# Designing a minibinder for a Halomonas cupin domain-containing protein

The target is a cupin domain-containing protein from Halomonas, possibly a single domain of it.

Target sequence: MKNKILGKINRLDELPVYSPPGHSGTTNRRLVLAEEAEDFEMVHGSIAPGGEAEEHCHPDSYQAIYVLSGLAQVRLNGTDDYCCQAGDTINIPKGVKHFVKSVGETNLEMIIVYSPPISRQGA

Starting binder sequence: MEGLDPEDRALYEREETLVTVMKILKKQLERAKGDPRERRKVRRMARRVLDNLLRVQSRIEERGRKSRSPYRSPYFERIFFNN

A model of the two together, with the target as the first chain:
């Protein structure tokens, strides 16, 4: 079937779930696919209290995280710890080590953007 | 944490987490010397977290247990709000 590229609405609870390696208590859903936007992808992430994204980096992609709700302990640059809450952004340039832990009473809910997409890089 | 019922264990784990967050906020406050806007943001977040820590510590005591942290509310109040 030949289709125009069309706008669409996603309903969060209908999107497929995945859990990245090195993440505990994490439920991710892709909001914008690399195939759709080409230059970026966007992910909804949810981390249960006590869950972690173990320290890592993305050598070829910029990552931005917008906190929707909950409370995050964030380590940047391998050394600097921050507490982040709803409305905060975490900007993570290519190659920068980062660690994220859900430290609130409720899930840490986040919007995550990668540019370029990491799914094309074997992630 | 052996021998504790699940609610007591959860309370102690929550206390430890909240104390860790308060310590992070203390370091953020120190790094923000000379930045009054950032210090105000850190203090607002500290108020919320400290209120939660107080509730957890009070709940531990209501259950007949003792807090395991030497970091109590008056210590943090002085750091963020009273000095």
């Amino acid at each position: 079937m030949k289709n125009k590229i069309l706008g669409k609405i996603n309903r969060l609870d209908e999107l497929p779930v995945y859990s990245p390696p090195g993440h505990s208590g994490t439920t991710n859903r892709r909001l914008v696919l690399a195939e759709e936007a080409e230059d970026f992808e966007m992910v909804h992430g949810s981390i249960a209290p006590g869950g972690e994204a173990e320290e890592h980096c993305h050598p070829d992609s910029y990552q931005a995280i917008y906190v929707l709700s909950g409370l995050a302990q964030v380590r940047l640059n391998g050394t600097d710890d921050y507490c982040c809450q709803a409305g905060d952004t975490i900007n993570i340039p290519k190659g920068v080590k980062h660690f994220v832990k859900s430290v609130g009473e409720t899930n840490l809910e986040m919007i995550i953007v990668y540019s370029p997409p990491i799914s094309r890089q074997g992630a | 944490m052996e021998g504790l019922d699940p609610e007591d264990r959860a309370l102690y784990e929550r206390e430890e987490t909240l104390v860790t967050v308060m310590k992070i906020l203390k370091k953020q406050l120190e790094r923000a010397k000379g930045d009054p806007r950032e210090r105000r943001k850190v203090r607002r977040m500290a108020r919320r977290v400290l209120d939660n820590l107080l509730r957890v510590q009070s709940r531990i005591e209501e259950r007949g247990r003792k807090s395991r942290s030497p970091y109590r509310s008056p210590y943090f109040e002085r750091i963020f709000f009273n000095n």

All structures and outcomes here are computed predictions, and none is measured experimentally.

## Design 1: L25H, Q28N, R31M, R55A

How does the starting binder respond to these replacements?

Prediction: With L25H, Q28N, R31M and R55A, it ranks far worse. Originally, binder L25 rests against target C83, while binder Q28 and R31 hydrogen-bond to the target backbone at C83 and D81, respectively. The variant cannot be placed reliably on the target. A shorter asparagine may fail to reach the backbone, though any of the replacements could contribute.

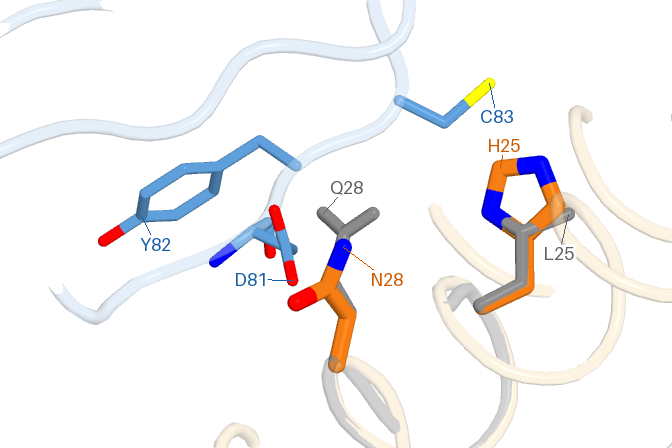
Binder Q28N and L25H overlaid on the earlier pose, with old side chains gray, new ones orange, and target D81, Y82 and C83 blue. Dashes in these pictures mark polar contacts in a single prediction; the text counts only contacts that most of the models share.

## Design 2: I24N, L25W, Q28H

What happens when this cluster on the binder's first helix changes?

Prediction: I24N, L25W and Q28H come out far behind the start, which is still the current lead. Binder I24 normally lies across target Q73, D81, Y82 and C83, with binder L25 and Q28 sharing that patch. No dependable binding position emerges, perhaps because asparagine removes nonpolar surface and the new rings fit poorly against the strand.

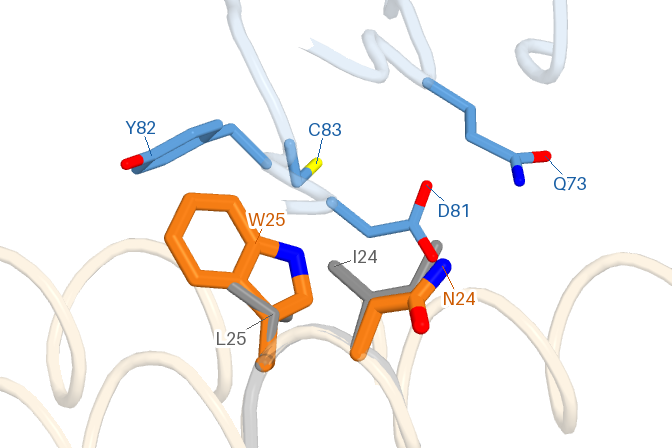
Binder I24N and L25W overlaid on the earlier pose, beside target Q73, D81, Y82 and C83.

## Design 3: R14F, Q28S, V49A

How does an aromatic ring fare alongside two smaller side chains?

Prediction: The R14F, Q28S and V49A design ranks far worse. In the lead, binder R14 grazes target E105 and binder V49 grazes target L71. The variant's contacts are uncertain. Serine is probably too short to copy glutamine's backbone hydrogen bond, but its effect is not isolated.

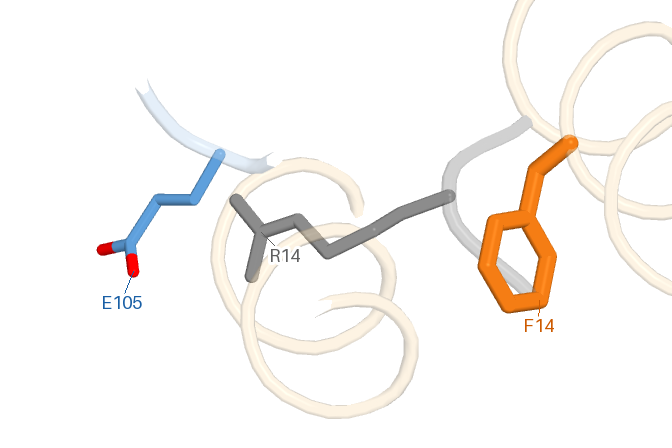
Binder R14F with target E105.

## Design 4: R14N, V49M, N52H

What follows from changing only residues in light contact?

Prediction: R14N, V49M and N52H leave the design behind the lead. The original side chains just brush target E105 and L71, yet the variant has no trustworthy placement. Such faint contacts do not readily explain the loss.

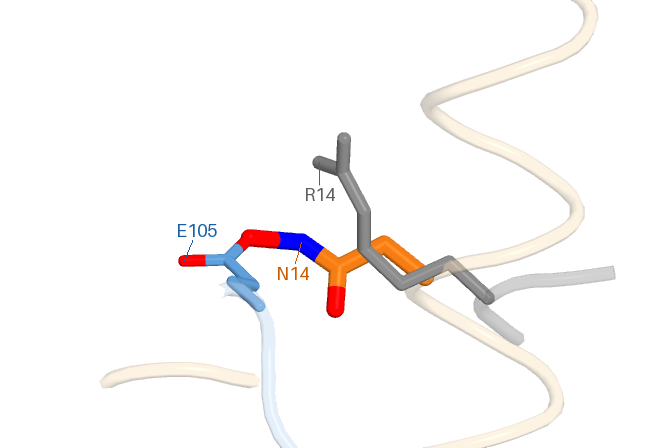
Binder R14N with target E105.

## Design 5: K33R

Does it matter which positive side chain sits in this binder loop?

Prediction: K33R ranks about level with the lead and is not kept. Neither side chain contacts the target steadily, and the charge is conserved.

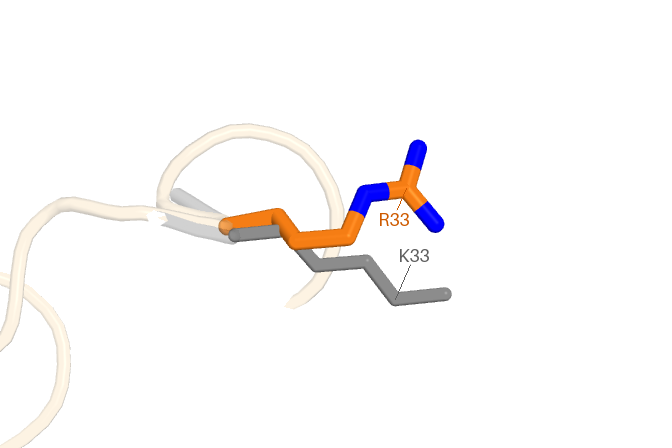
Binder K33R, with no target residue close enough to draw.

## Design 6: R48E, N52A, Y71E

What do two glutamates and an alanine do on the second and third helices?

Prediction: R48E, N52A and Y71E come out ahead, making this the current lead. Binder position 48 trades a hydrogen bond to target Q85 for packing against target L71, presumably through glutamate's methylene groups. Binder A52 settles against target E105, which asparagine only skimmed. Binder position 71 has no lasting contact before or after. A closer fit of the second helix may explain the gain, but no single replacement can be credited.

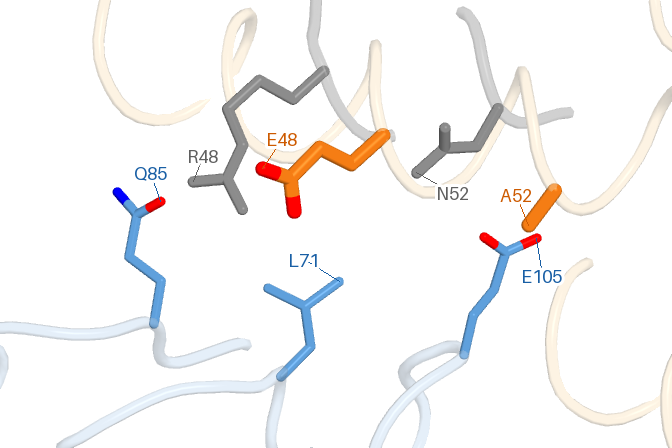
Binder R48E and N52A with target L71, Q85 and E105.

## Design 7: R72S

How does removing a charge from the third helix play out?

Prediction: R72S leaves the ranking essentially unchanged, and the lead keeps its arginine. Neither residue holds a contact with the target.

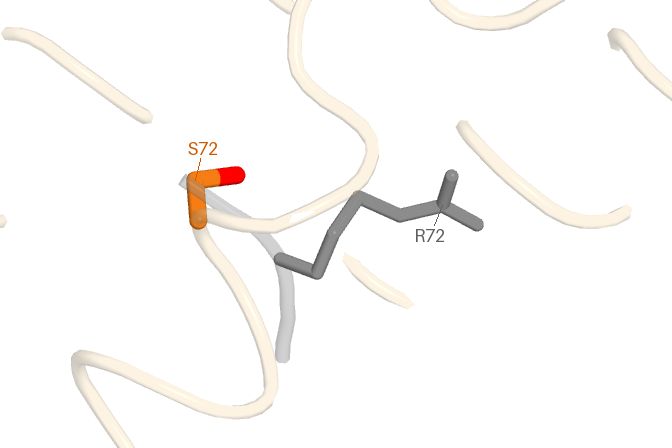
Binder R72S, with no target residue nearby.

## Design 8: R14G, L25F, R31P, V49M

What if glycine and proline enter the first helix alongside larger nonpolar residues?

Prediction: Together, R14G, L25F, R31P and V49M rank far worse. In the current lead, binder R14 hydrogen-bonds to the backbone of target V103 and G104, and binder L25 meets target C83. The variant finds no convincing position. Glycine cannot supply arginine's bonds, and both it and proline tend to destabilize helices, so contacts and fold may both suffer.

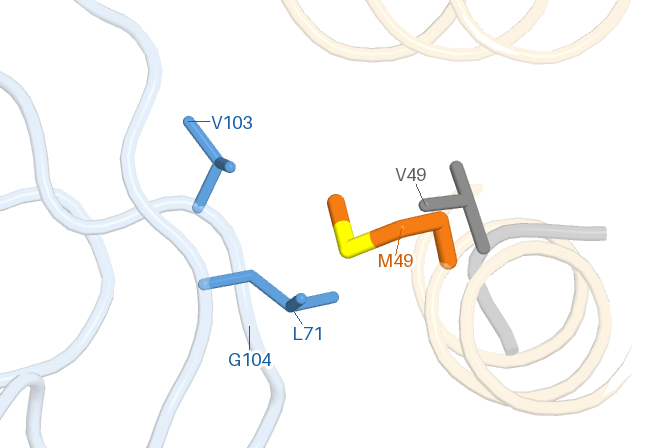
Binder V49M with target L71, V103 and G104.

## Design 9: I24K, R44N, E48W

Where does this redistribution of charge and bulk leave the binder?

Prediction: I24K, R44N and E48W put it far behind. The lead sets binder I24 against target Q73, D81 and Y82, and binder E48 against target L71, whereas the variant's placement is unresolved. Lysine might seem a natural partner for target D81, but burying its charge could be costly. Tryptophan may also crowd the interface.

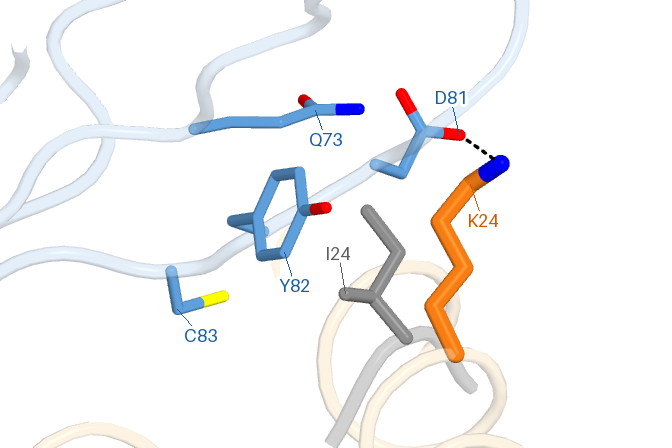
Binder I24K with target Q73, D81, Y82 and C83.

## Design 10: L25I, M45K, E48R

What comes of a leucine isomer and a more positive second helix?

Prediction: This design, with L25I, M45K and E48R, ranks worse. Binder I25 retains the contact with target C83. Binder K45 gains a hydrogen bond to that residue's backbone but loses methionine's contact with target C84. Binder R48 leaves target L71 and bonds again to target Q85. The added hydrogen bonds apparently do not repay the lost packing.

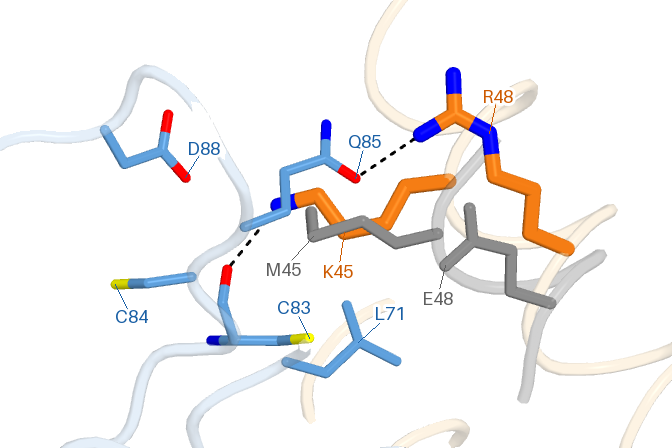
Binder M45K and E48R with target L71, C83, C84, Q85 and D88.

## Design 11: D35N

What is the effect of neutralizing an aspartate in a binder loop?

Prediction: D35N ranks better and joins the current lead. Neither residue touches the target consistently, so contacts do not explain the gain. An effect on loop shape or overall charge is possible.

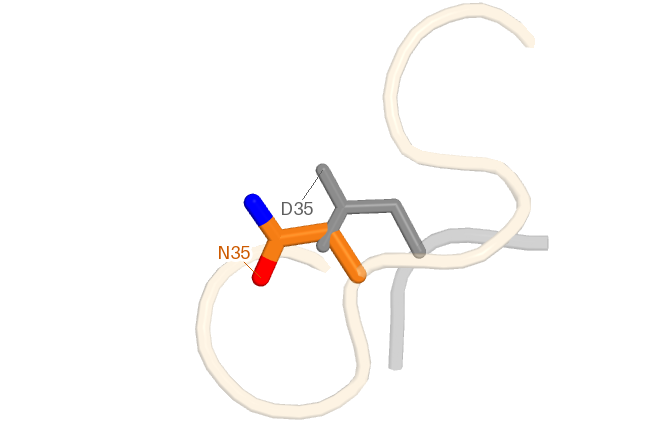
Binder D35N, with no target residue within drawing range.

## Design 12: R14A

How does trimming this first-helix arginine affect the design?

Prediction: R14A alone falls far behind the lead. Binder R14 donates hydrogen bonds to the backbone of target V103 and G104, while alanine makes no stable contact. This suggests that arginine's long reach anchors the binder to that target loop, and its loss may also have hurt designs 3, 4 and 8.

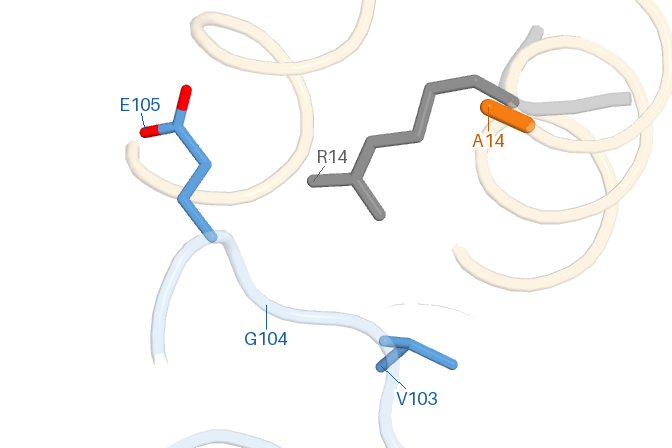
Binder R14A with target V103, G104 and E105.

## Design 13: R78K

Does exchanging arginine for lysine on the third helix matter?

Prediction: R78K roughly ties with the lead and is not adopted. Both side chains are positive, and neither engages the target steadily.

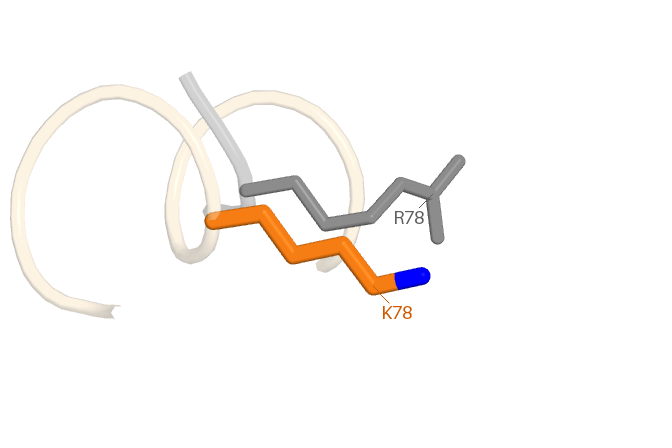
Binder R78K, with no target residue nearby.

## Design 14: T17Y, A52E, S73M, N83Q

What happens when these binder side chains all grow?

Prediction: The ranking is far worse with T17Y, A52E, S73M and N83Q. In the lead, binder T17 hydrogen-bonds to target K101 and leans on target V103, while binder S73 and N83 lack steady contacts. The new complex cannot be modelled with confidence. Tyrosine may be too bulky, and glutamate at binder position 52 may repel target E105.

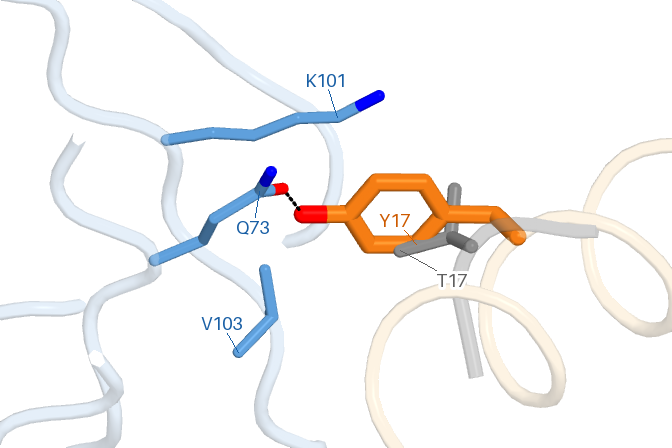
Binder T17Y with target Q73, K101 and V103.

## Design 15: E48D

What if binder position 48 keeps its charge on a shorter side chain?

Prediction: E48D ranks worse. Glutamate reaches target L71, but aspartate has no lasting contact, and the hydrogen bond from binder T17 to target K101 also disappears. Negative charge alone therefore seems insufficient, and reach probably matters.

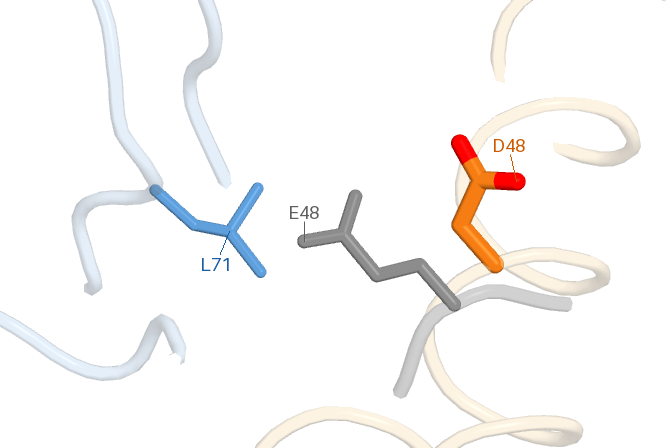
Binder E48D with target L71.

## Design 16: R44G, V56A, R72S, E77S

How do smaller residues on the second and third helices fare?

Prediction: R44G, V56A, R72S and E77S move the design ahead, and all enter the current lead. None of these positions contacts the target steadily before or after, though binder T17 gains packing against target K101. The benefit may be indirect, and its source is unclear. R72S alone made little difference in an earlier lead.

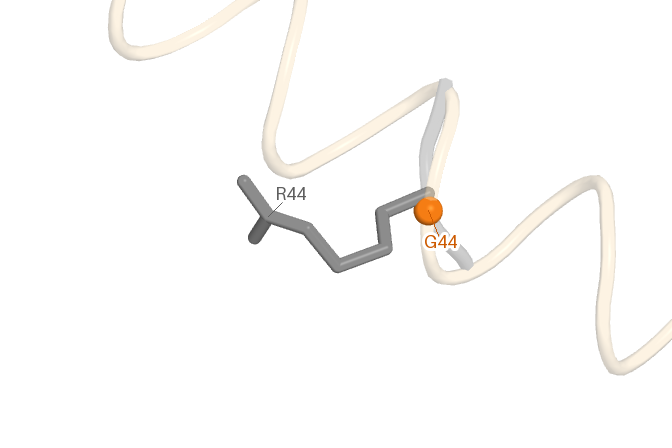
Binder R44G, with no target residue close enough to show.

## Design 17: R31N, K41Y, V49A, A52N

What does a second-helix tyrosine do in this combination?

Prediction: R31N, K41Y, V49A and A52N come out behind. Where binder K41 only grazed target Q85, tyrosine packs and hydrogen-bonds with target Q85 and D88. Binder R14 gains a salt bridge to target E105, which binder position 52 still touches. However, the faint contacts of binder positions 31 and 49 vanish, as does the packing of binder T17 against target K101 and binder E48 against target L71. These losses may outweigh the new contacts.

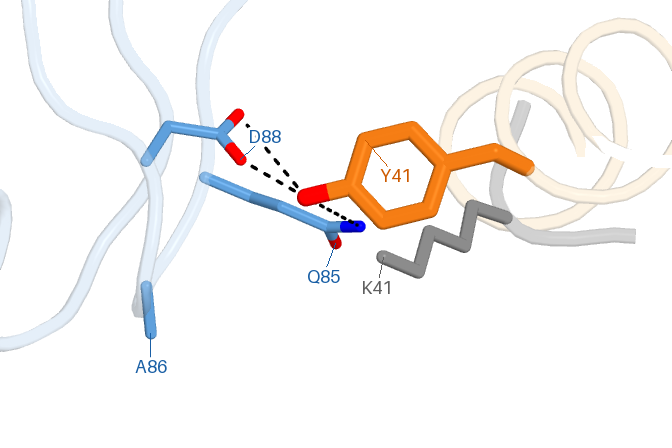
Binder K41Y with target Q85, A86 and D88.

## Design 18: I24F, Q28F, E48I, A52S

How does a more aromatic, largely nonpolar face compare?

Prediction: With I24F, Q28F, E48I and A52S, the design ranks far worse, so the lead stands. There, binder I24 and Q28 both lie against target Y82, and binder E48 and A52 meet target L71 and E105. The variant has no reliable binding arrangement. Phenylalanine cannot make glutamine's hydrogen bond, and the rings may crowd the target strand.

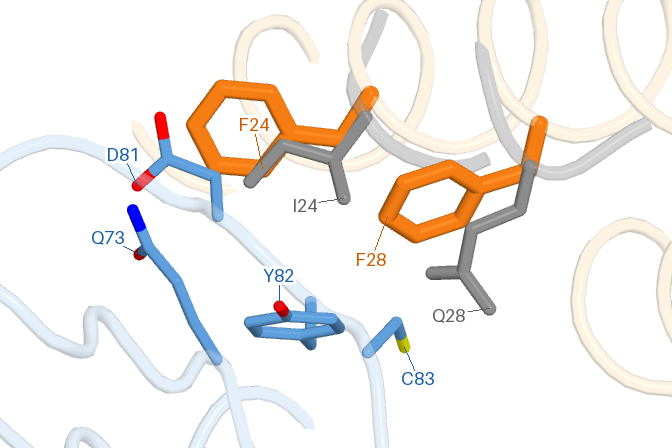
Binder I24F and Q28F with target Q73, D81, Y82 and C83.

## The resulting binder

Design 16 is the best overall and ranks far better than the start, with a confidently predicted interface. It carries D35N, R44G, R48E, N52A, V56A, Y71E, R72S and E77S.

Final sequence: MEGLDPEDRALYEREETLVTVMKILKKQLERAKGNPRERRKVRGMAREVLDALLRAQSRIEERGRKSRSPESSPYFSRIFFNN

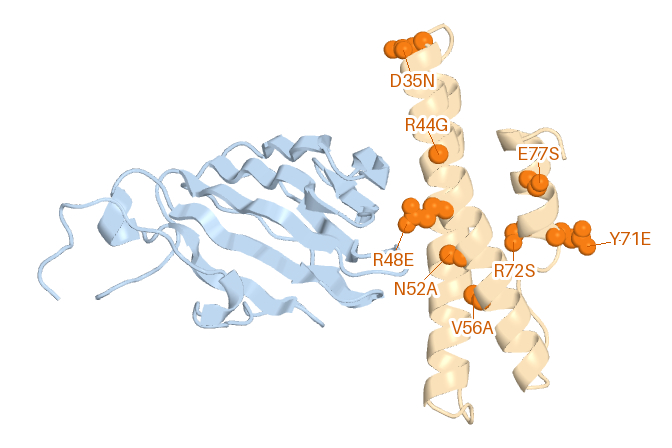
The whole final complex, with the target pale blue, the binder pale orange, and side chains that differ from the start as orange spheres.

## What this target wants from a binder

The predictions favor a nonpolar center made of moderately sized side chains. Binder V21, L25 and M45 gather around target C83, with the methionine extending to target L71, C84 and Q85, while binder I24 covers target Q73, D81 and Y82. Polar residues flank this center: binder R14 hydrogen-bonds to the backbone of target G104, binder T17 to target K101, and binder Q28 to the backbone of target C83. The case for R14 is the clearest, since it is tested alone. V21 is never varied, and the others change only in groups.

On the binder's second helix, the favored arrangement has glutamate at 48 reaching target L71, with a small alanine at 52 and a salt-bridging arginine at 55 meeting target E105.

The predictions argue against shortening binder R14 or E48. Less directly, they disfavor large rings at binder positions 17, 24, 25 and 28, polar or charged residues in the nonpolar center, and shorter substitutes for Q28. Extra hydrogen bonds do not lift the ranking in designs that also lose existing packing, while positions without steady target contact, such as binder 35, can still improve it.